Mutations in a minibinder against a UPF0223 protein

The target was a UPF0223 protein from Bacillota.

Target sequence: MYDYPLDPSWSIDEITTVIALYNAVEKAYEGGIARHEFMNAYRAFTAIVDSQAMQKQLDRAFEKASSYSIYKVFKEAQKGVEWIQL

Starting minibinder, 92 residues: GPLAELSEEEKEEIIKVFQAFRRLFKEYVEELERFGETANLSEAEAWLELIEEALSGDPRKDYTPNTLRLAARMMEEQAELFEEHLKELRAQ

Computed backbone of the complex, before any changes:
């Protein structure tokens, strides 16, 4: 449960942005989320963690801990559906 | 979910934790202002704003169980750091 990748030494902006992304991804798998809500969280994440290598590393670590893939939710959002539910 | 589900009692305990941190961070901001400590004031105010925003909604509805626990854990860790810093300020 608390093995989600989150570093307490990150800035408050990084911590809150990453928590919001994890929350959006979990909603997508567990009950659904509006596309715009997920995309807002995702864009904030990619803006603050702007290294693609770091983004992929975090996605892999999060999926190992949660079983949920950030990238798969993003692919669903790109399909243009207004309600994402995996 | 892939991890633990939360009982209604566990959710209520976490909400009480958020409420306790709201009071703690309000006190911390006030003490930092009294001591003229500006280096930490901006960060403490940002945490207070986040807590106030979370409590203006319903954290039990706004967060999945796993992220609710994660948020509470981060607040606990930050509160411990701020309490220790406040003890140092008061000892000056």
């Amino acid at each position: 449960m608390y093995d989600y990748p989150l570093d307490p030494s990150w800035s408050i902006d990084e911590i809150t942005t990453v928590i919001a992304l994890y929350n959006a991804v979990e909603k997508a798998y567990e009950g659904g989320i509006a596309r715009h809500e997920f995309m807002n969280a995702y864009r904030a994440f990619t803006a603050i963690v702007d290294s693609q290598a770091m983004q992929k590393q975090l996605d892999r670590a999060f999926e190992k801990a949660s079983s949920y893939s950030i990238y798969k939710v993003f692919k669903e959002a790109q399909k243009g559906v207004e309600w994402i539910q995996l | 979910g892939p991890l633990a589900e939360l009982s209604e009692e566990e959710k209520e305990e976490i909400i009480k934790v958020f409420q306790a941190f709201r009071r703690l961070f309000k006190e911390y901001v006030e003490e930092l202002e009294r001591f003229g400590e500006t280096a930490n004031l901006s960060e403490a105010e940002a945490w207070l704003e986040l807590i106030e925003e979370a409590l203006s909604g319903d954290p039990r509805k706004d967060y999945t169980p796993n992220t609710l626990r994660l948020a509470a854990r981060m607040m606990e860790e930050q509160a411990e750091l701020f309490e220790e810093h406040l003890k140092e300020l008061r000892a000056q």

All structures and outcomes described here were predicted by computation, and none was measured.

1. Valine in place of Leu70, in the binder's third helix, was predicted to strongly disfavor binding relative to the starting design, the first incumbent. The leucine had rested against the target's Tyr2, Tyr4, Leu6, Ile19 and Tyr22. With valine, no reliable complex emerged. The shorter, β-branched side chain may have been unable to reach across this patch.

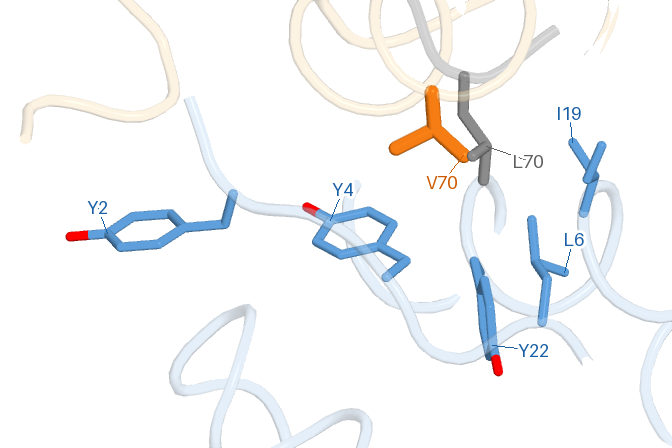
Valine in place of binder Leu70 near target Tyr2, Tyr4, Leu6, Ile19 and Tyr22, with the old side chain gray, the new one orange and target residues blue. Dashes in these pictures mark polar contacts in a single prediction; the discussion ignores those that don't recur across predictions.

2. The predicted effect of tyrosine in place of Leu3, methionine in place of Leu50 and tyrosine in place of Asn66 was highly detrimental. Binder Leu3 had only grazed the target, and Leu50 had lain against target Thr16. Binder Asn66 had hydrogen-bonded to target Tyr4 and Glu26, a role a bulky ring might fill poorly. The new pose was uncertain, and no single mutation could be blamed.

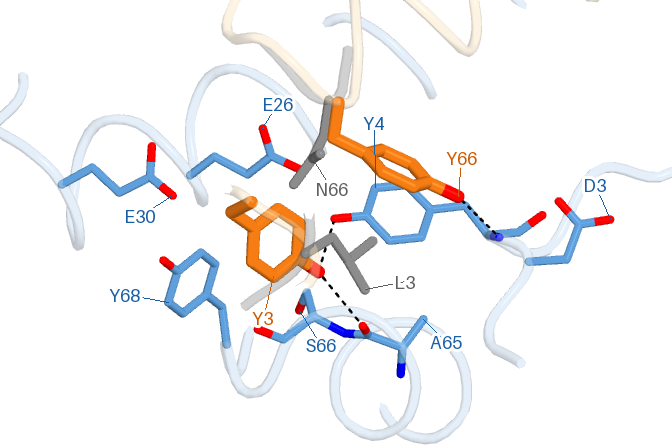
Tyrosines in place of binder Leu3 and Asn66, with target residues including Tyr4, Glu26, Glu30 and Tyr68.

3. Glutamate in place of Asp62, histidine in place of Arg69 and glutamine in place of Leu70 brought a steep decline in predicted affinity from the incumbent. The backbone of binder Asp62 had bonded to target Asn23 and Lys27, while Arg69 had leaned on target Met1 and Leu70 on the patch around target Tyr4. The model could not place this design confidently, leaving the cause unresolved.

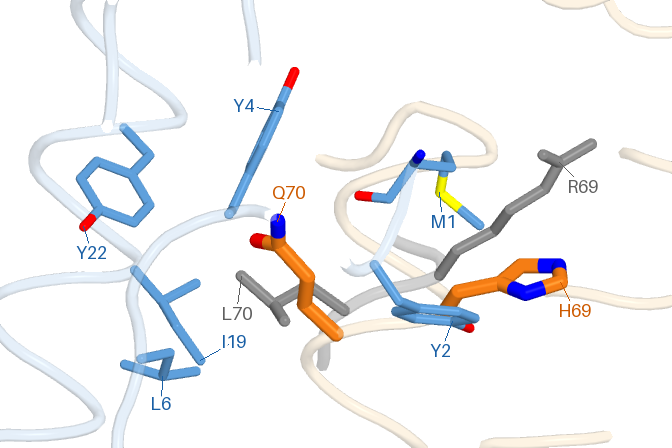
Glutamine in place of binder Leu70 and histidine in place of Arg69, overlaid on the earlier pose near target Met1, Tyr2 and Tyr4.

4. Alanine in place of Asp62, isoleucine in place of Arg73 and aspartate in place of Glu77 were together expected to weigh heavily against binding. Binder Arg73 had lain along target Tyr2, and Glu77 had just brushed target Pro8. Alanine could in principle have kept the backbone bonds of Asp62, but there was no dependable pose to show what had changed.

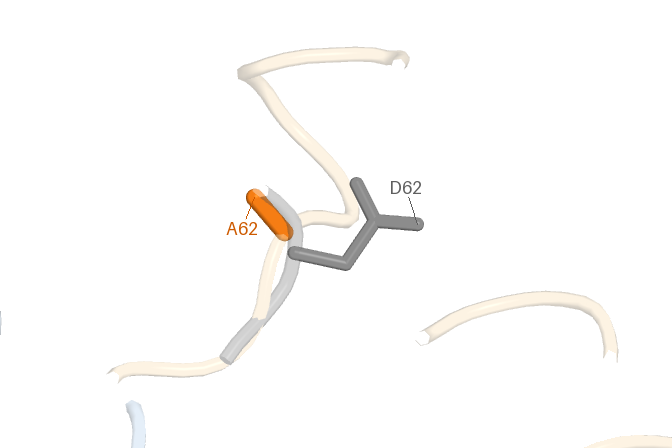
Alanine in place of binder Asp62, with no target residue close enough to draw.

5. The computed effect of methionine in place of the binder's Leu70 was detrimental, though less so than that of valine. Methionine is hydrophobic and long enough to reach the target's tyrosines, yet it too gave no settled binding mode. Hydrophobic character alone was evidently not enough here.

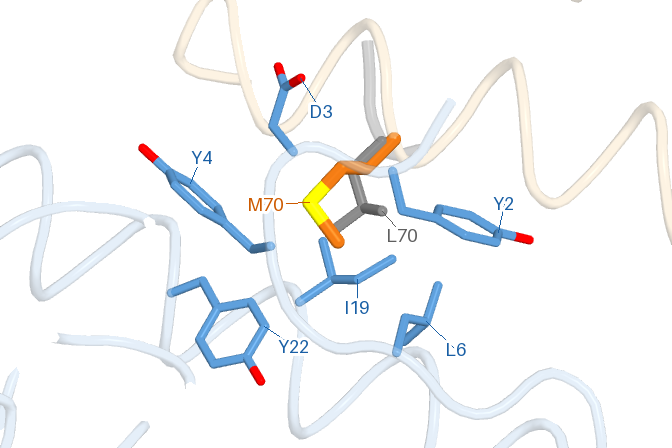
Methionine in place of binder Leu70, near target Tyr2, Tyr4, Leu6, Ile19 and Tyr22.

6. With phenylalanine in place of Pro2, asparagine in place of Asp62 and lysine in place of Arg73, predicted affinity fell below the incumbent's. Binder residue 2 moved from target Ser66 and Tyr68 to target Tyr2, and Lys73 traded contact with that tyrosine for a salt bridge to target Asp3. Binder Asn62 lost the backbone bonds to target Asn23 and Lys27, which may have outweighed the new charge pair.

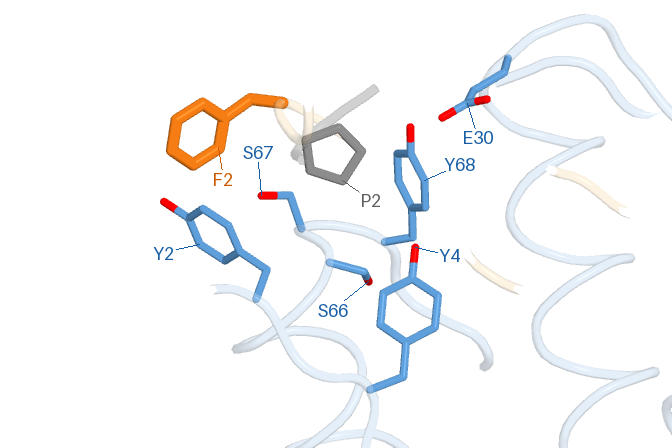
Phenylalanine in place of binder Pro2, with target Tyr2, Glu30, Ser66 and Tyr68.

7. Asparagine in place of the binder's Leu70 was predicted to strongly favor binding. It gave up the leucine's broad hydrophobic contact but stayed against target Tyr4 and hydrogen-bonded to the backbone of target Tyr2 and Tyr4. Binder Asn66 shifted from target Tyr4 to Tyr2, also bonding to the backbone, and binder Thr64 gained a bond to target Asn23. A short amide can both donate and accept hydrogen bonds, so it probably satisfied exposed backbone in the target's N-terminal loop as leucine, valine and methionine could not. This design became the incumbent.

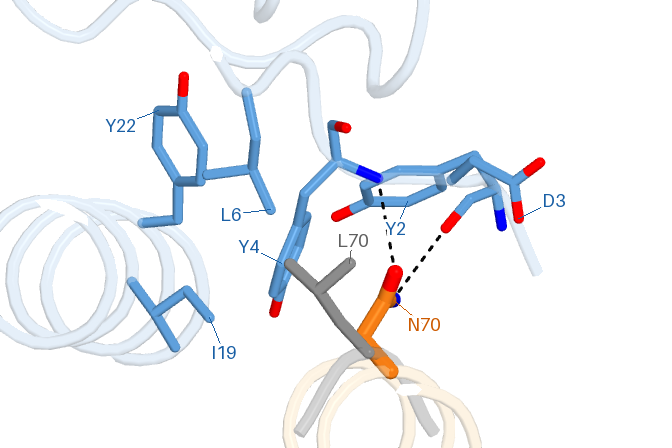
Asparagine in place of binder Leu70, near target Tyr2, Asp3, Tyr4 and Leu6.

8. Methionine in place of Tyr63, in the binder loop before the third helix, had a highly detrimental effect on modelled binding. The tyrosine had only skimmed target Asn23, and the methionine did little more, at Asn23 and Ile19. Binder Thr64 lost contact with target Lys27 and Met74 with target Ile19, although other contacts formed. The ring may have served to brace the loop.

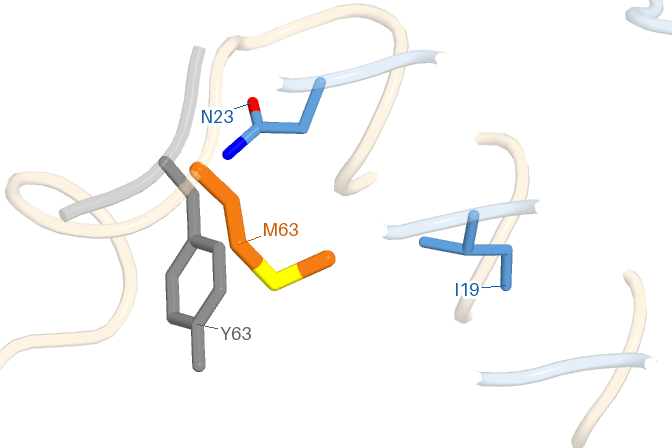
Methionine in place of binder Tyr63, beside target Ile19 and Asn23.

9. Serine in place of the binder's Gly1 lowered predicted affinity far below the incumbent's. The glycine had been in marginal contact with target Glu30 and Tyr68, and the serine made no lasting contact. The binder's second helix gained contacts around target Ile12, but Asp62 and Thr64 lost hydrogen bonds to target Asn23. Those losses may have mattered, though how a terminal mutation produced them was unclear.

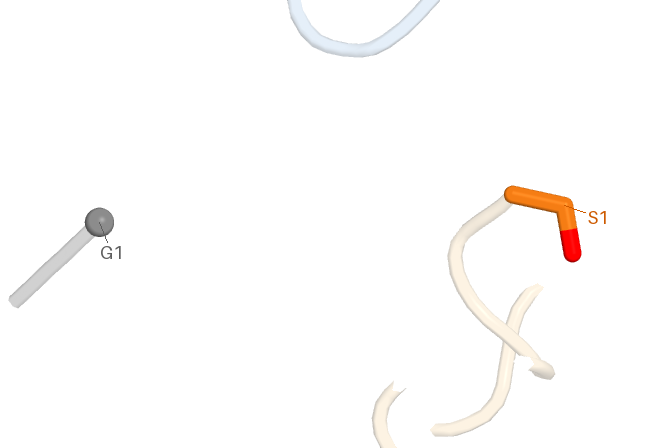
Serine in place of binder Gly1, with the old binder overlaid on the new pose and no target residue in range.

10. Glycine in place of Ala79, in the binder's third helix, was computed to disfavor binding by a wide margin. Neither residue engaged the target. Contacts of the second helix were rearranged, and binder Thr64 stopped resting against target Glu26 and Lys27. Glycine tends to destabilize helices, so the cost may have come through the binder's own structure.

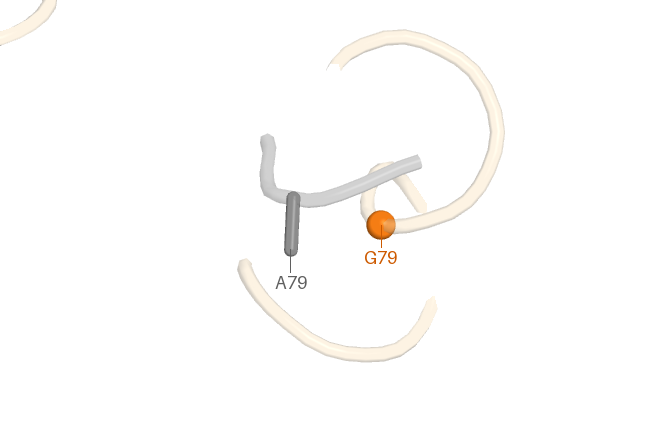
Glycine in place of binder Ala79, with the old binder overlaid on the new pose and no target residue in range.

11. The predicted effect of serine in place of Gly1, serine in place of Leu3 and leucine in place of Ala71 was favorable. Neither serine held on to the target, but binder Leu71 reached target Ile19, which the alanine had not. Binder Met74 gained contact with target Leu6, while Thr64 lost a bond to target Asn23. Added hydrophobic contact was a plausible explanation, especially as Ser1 alone had fared badly, but Leu71 was never separated from Ser3. All three mutations passed into the new incumbent.

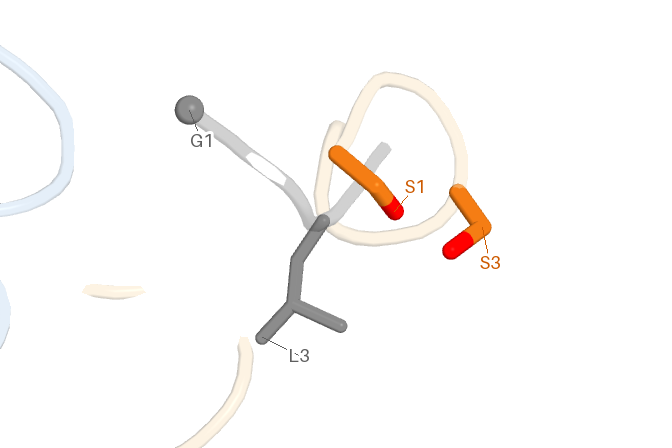
Serines in place of binder Gly1 and Leu3, with the old binder overlaid on the new pose and no target residue in range.

12. Arginine in place of Lys61, aspartate in place of Thr64 and serine in place of Asn70 produced a sharp drop in expected affinity, and no trustworthy pose. Binder Lys61 had been peripheral, but Thr64 had bonded to target Asn23 and Glu26, and Asn70 to the target's N-terminal backbone. Aspartate could have repelled Glu26, and serine may have been too short to replace the amide. This design could not distinguish those explanations.

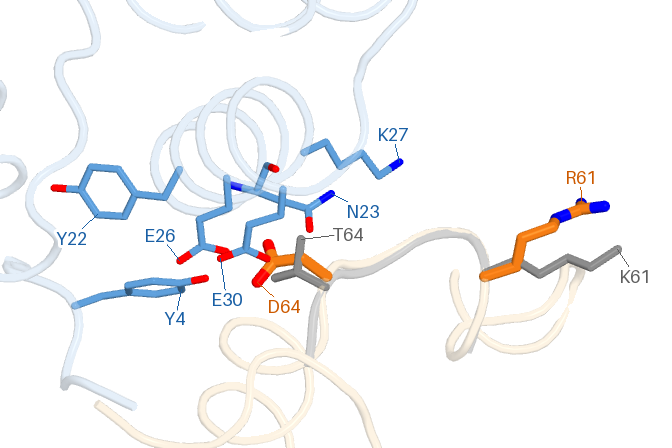
Aspartate in place of binder Thr64 and arginine in place of Lys61, overlaid on the earlier pose near target Asn23, Glu26 and Lys27.

13. Leucine in place of Ile14, arginine in place of Glu49 and leucine in place of Met74 were together predicted to favor binding. Binder positions 14 and 49 had no persistent target contact before or after. Leu74 kept the methionine's contact with target Leu6 but not with Ile15 or Ile19, and the second helix lost contacts with target Ile12 and Thr16. The contacts therefore did not explain the gain. This design took over as incumbent.

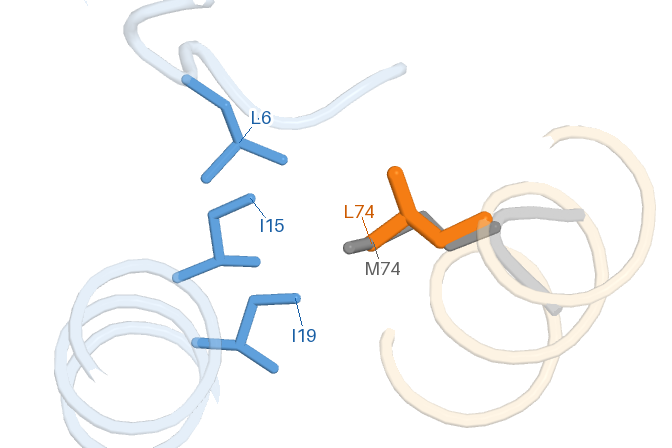
Leucine in place of binder Met74, near target Leu6, Ile15 and Ile19.

14. The effect on modelled binding of glutamate in place of Arg60, arginine in place of Asp62 and methionine in place of Tyr63 was severely detrimental. Binder Glu60 hardly reached the target. Arg62 kept the backbone bond to target Asn23 but not to Lys27. Binder Met63 settled against target Ile19, yet Thr64 again lost contact with target Lys27, as it had with Met63 alone.

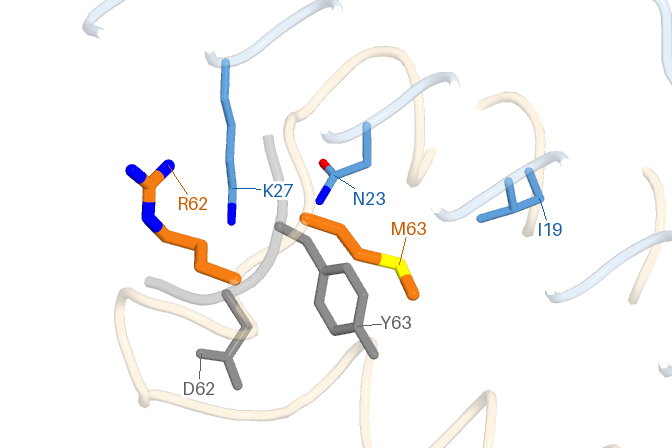
Arginine in place of binder Asp62 and methionine in place of Tyr63, with target Ile19, Asn23 and Lys27.

15. With valine in place of Ala39, glutamate in place of Arg60 and arginine in place of Asp62, predicted affinity stayed about level with the incumbent's, and nothing was carried forward. Binder Val39 and Glu60 stood clear of the target, and Arg62 retained the backbone bonds to target Asn23 and Lys27. Binder Arg49 gained a salt bridge to target Asp13. Since this design tolerated Glu60 and Arg62, the loss of Tyr63 was the likeliest cause of the preceding decline.

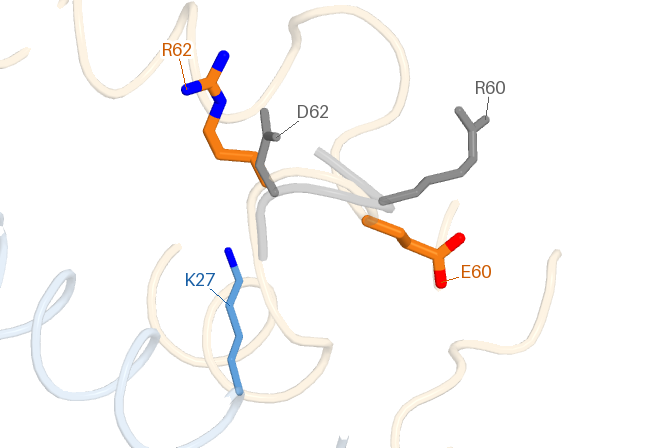
Arginine in place of binder Asp62 and glutamate in place of Arg60, with target Lys27.

16. Methionine in place of Ala4, glutamate in place of Arg49 and leucine in place of Arg69 were predicted to have a roughly neutral influence on binding, so the incumbent stood. Binder positions 4 and 69 both stayed against target Met1, and position 49 remained out of contact. Leu69 gave up the arginine's salt bridge to target Asp3 and its bond to the backbone of target Tyr2. Either these mattered little, or renewed contacts with target Ile12 and Thr16 offset them.

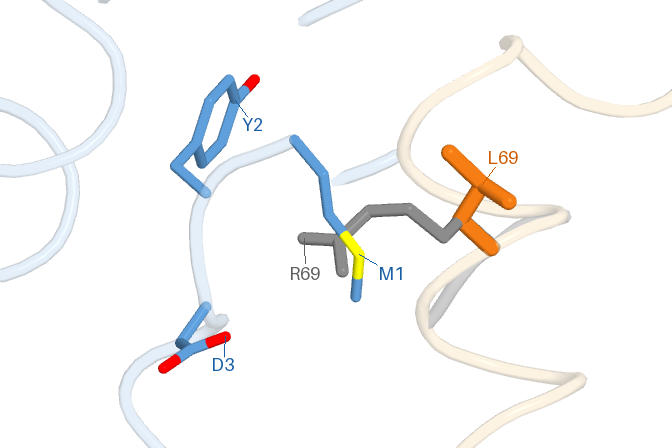
Leucine in place of binder Arg69, beside target Met1, Tyr2 and Asp3.

17. The computed effect of leucine in place of Glu13, threonine in place of Phe35 and isoleucine in place of Met75 was about neutral, and they were not kept. None of these binder positions engaged the target before or after. Binder Arg49 paired with target Asp13, and Leu50 met target Ile12 and Thr16, without evident benefit.

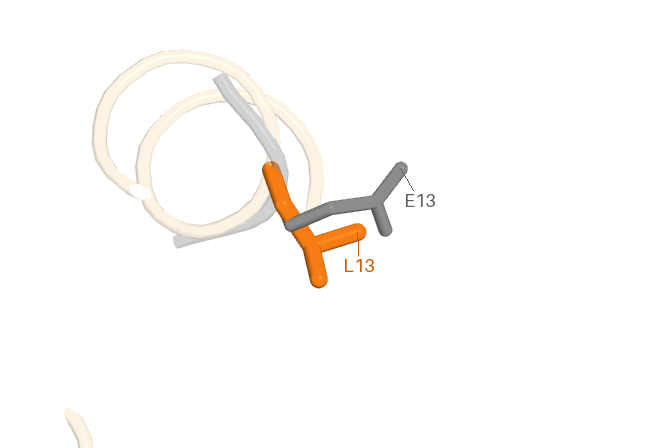
Leucine in place of binder Glu13, with no target residue close enough to draw.

18. Valine in place of Ala46, lysine in place of Tyr63 and tyrosine in place of Asn66 left predicted affinity far below the incumbent's, with no credible docking. Binder Ala46 and Tyr63 had touched the target only lightly, whereas Asn66 had bonded to target Glu26 and the backbone of target Tyr2. Losing that amide or the loop's tyrosine could each have been responsible.

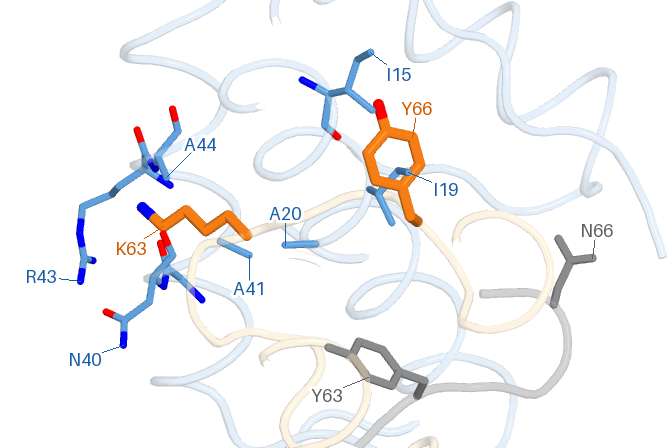
Tyrosine in place of binder Asn66 and lysine in place of Tyr63, overlaid on the earlier pose, with target residues including Ile15, Ile19, Asn40 and Arg43.

Design 13 was the best overall, with a confidently modelled interface and predicted binding far better than the start. It carried Ser1, Ser3, Leu14, Arg49, Asn70, Leu71 and Leu74.

Final sequence: SPSAELSEEEKEELIKVFQAFRRLFKEYVEELERFGETANLSEAEAWLRLIEEALSGDPRKDYTPNTLRNLARLMEEQAELFEEHLKELRAQ

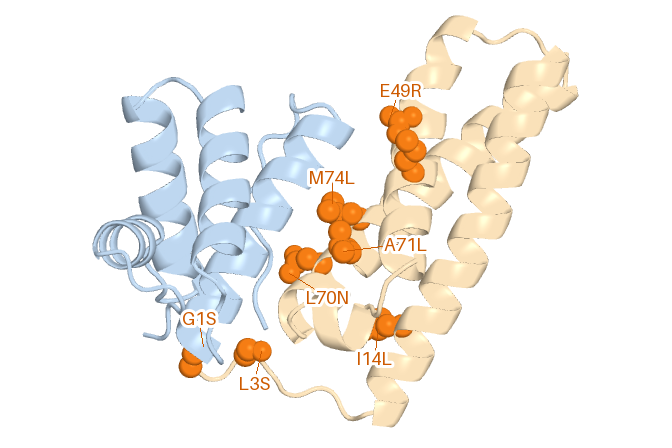
The final complex, with the target pale blue, the binder pale orange and side chains that differ from the start as orange spheres.

The predictions favored a binder whose third helix and preceding loop met the target with short polar side chains. The clearest preference was for asparagine at binder position 70, bonding to the backbone of target Tyr2 and Tyr4. Binder Asn66, Thr64 and Thr67 extended the network to target Asn23 and Glu26. Position 62 bonded to target Asn23 and Lys27 through its backbone and accepted arginine as well as aspartate, although other substitutions there appeared only in designs that declined.

Around this center, the favored design set Leu71 against target Ile19, Leu74 against target Leu6 and Trp47 against target Ile12, though none was tested alone. Binder Arg69 and Arg73 paired with target Asp3, but the charge at 69 appeared dispensable.

The predictions argued against hydrophobic residues at binder position 70, against replacing Tyr63 despite its slight contact, and against glycine at 79 or serine at 1 on its own. Tyrosine at 66 and aspartate at 64 were also suspect, though both were tried only alongside other mutations.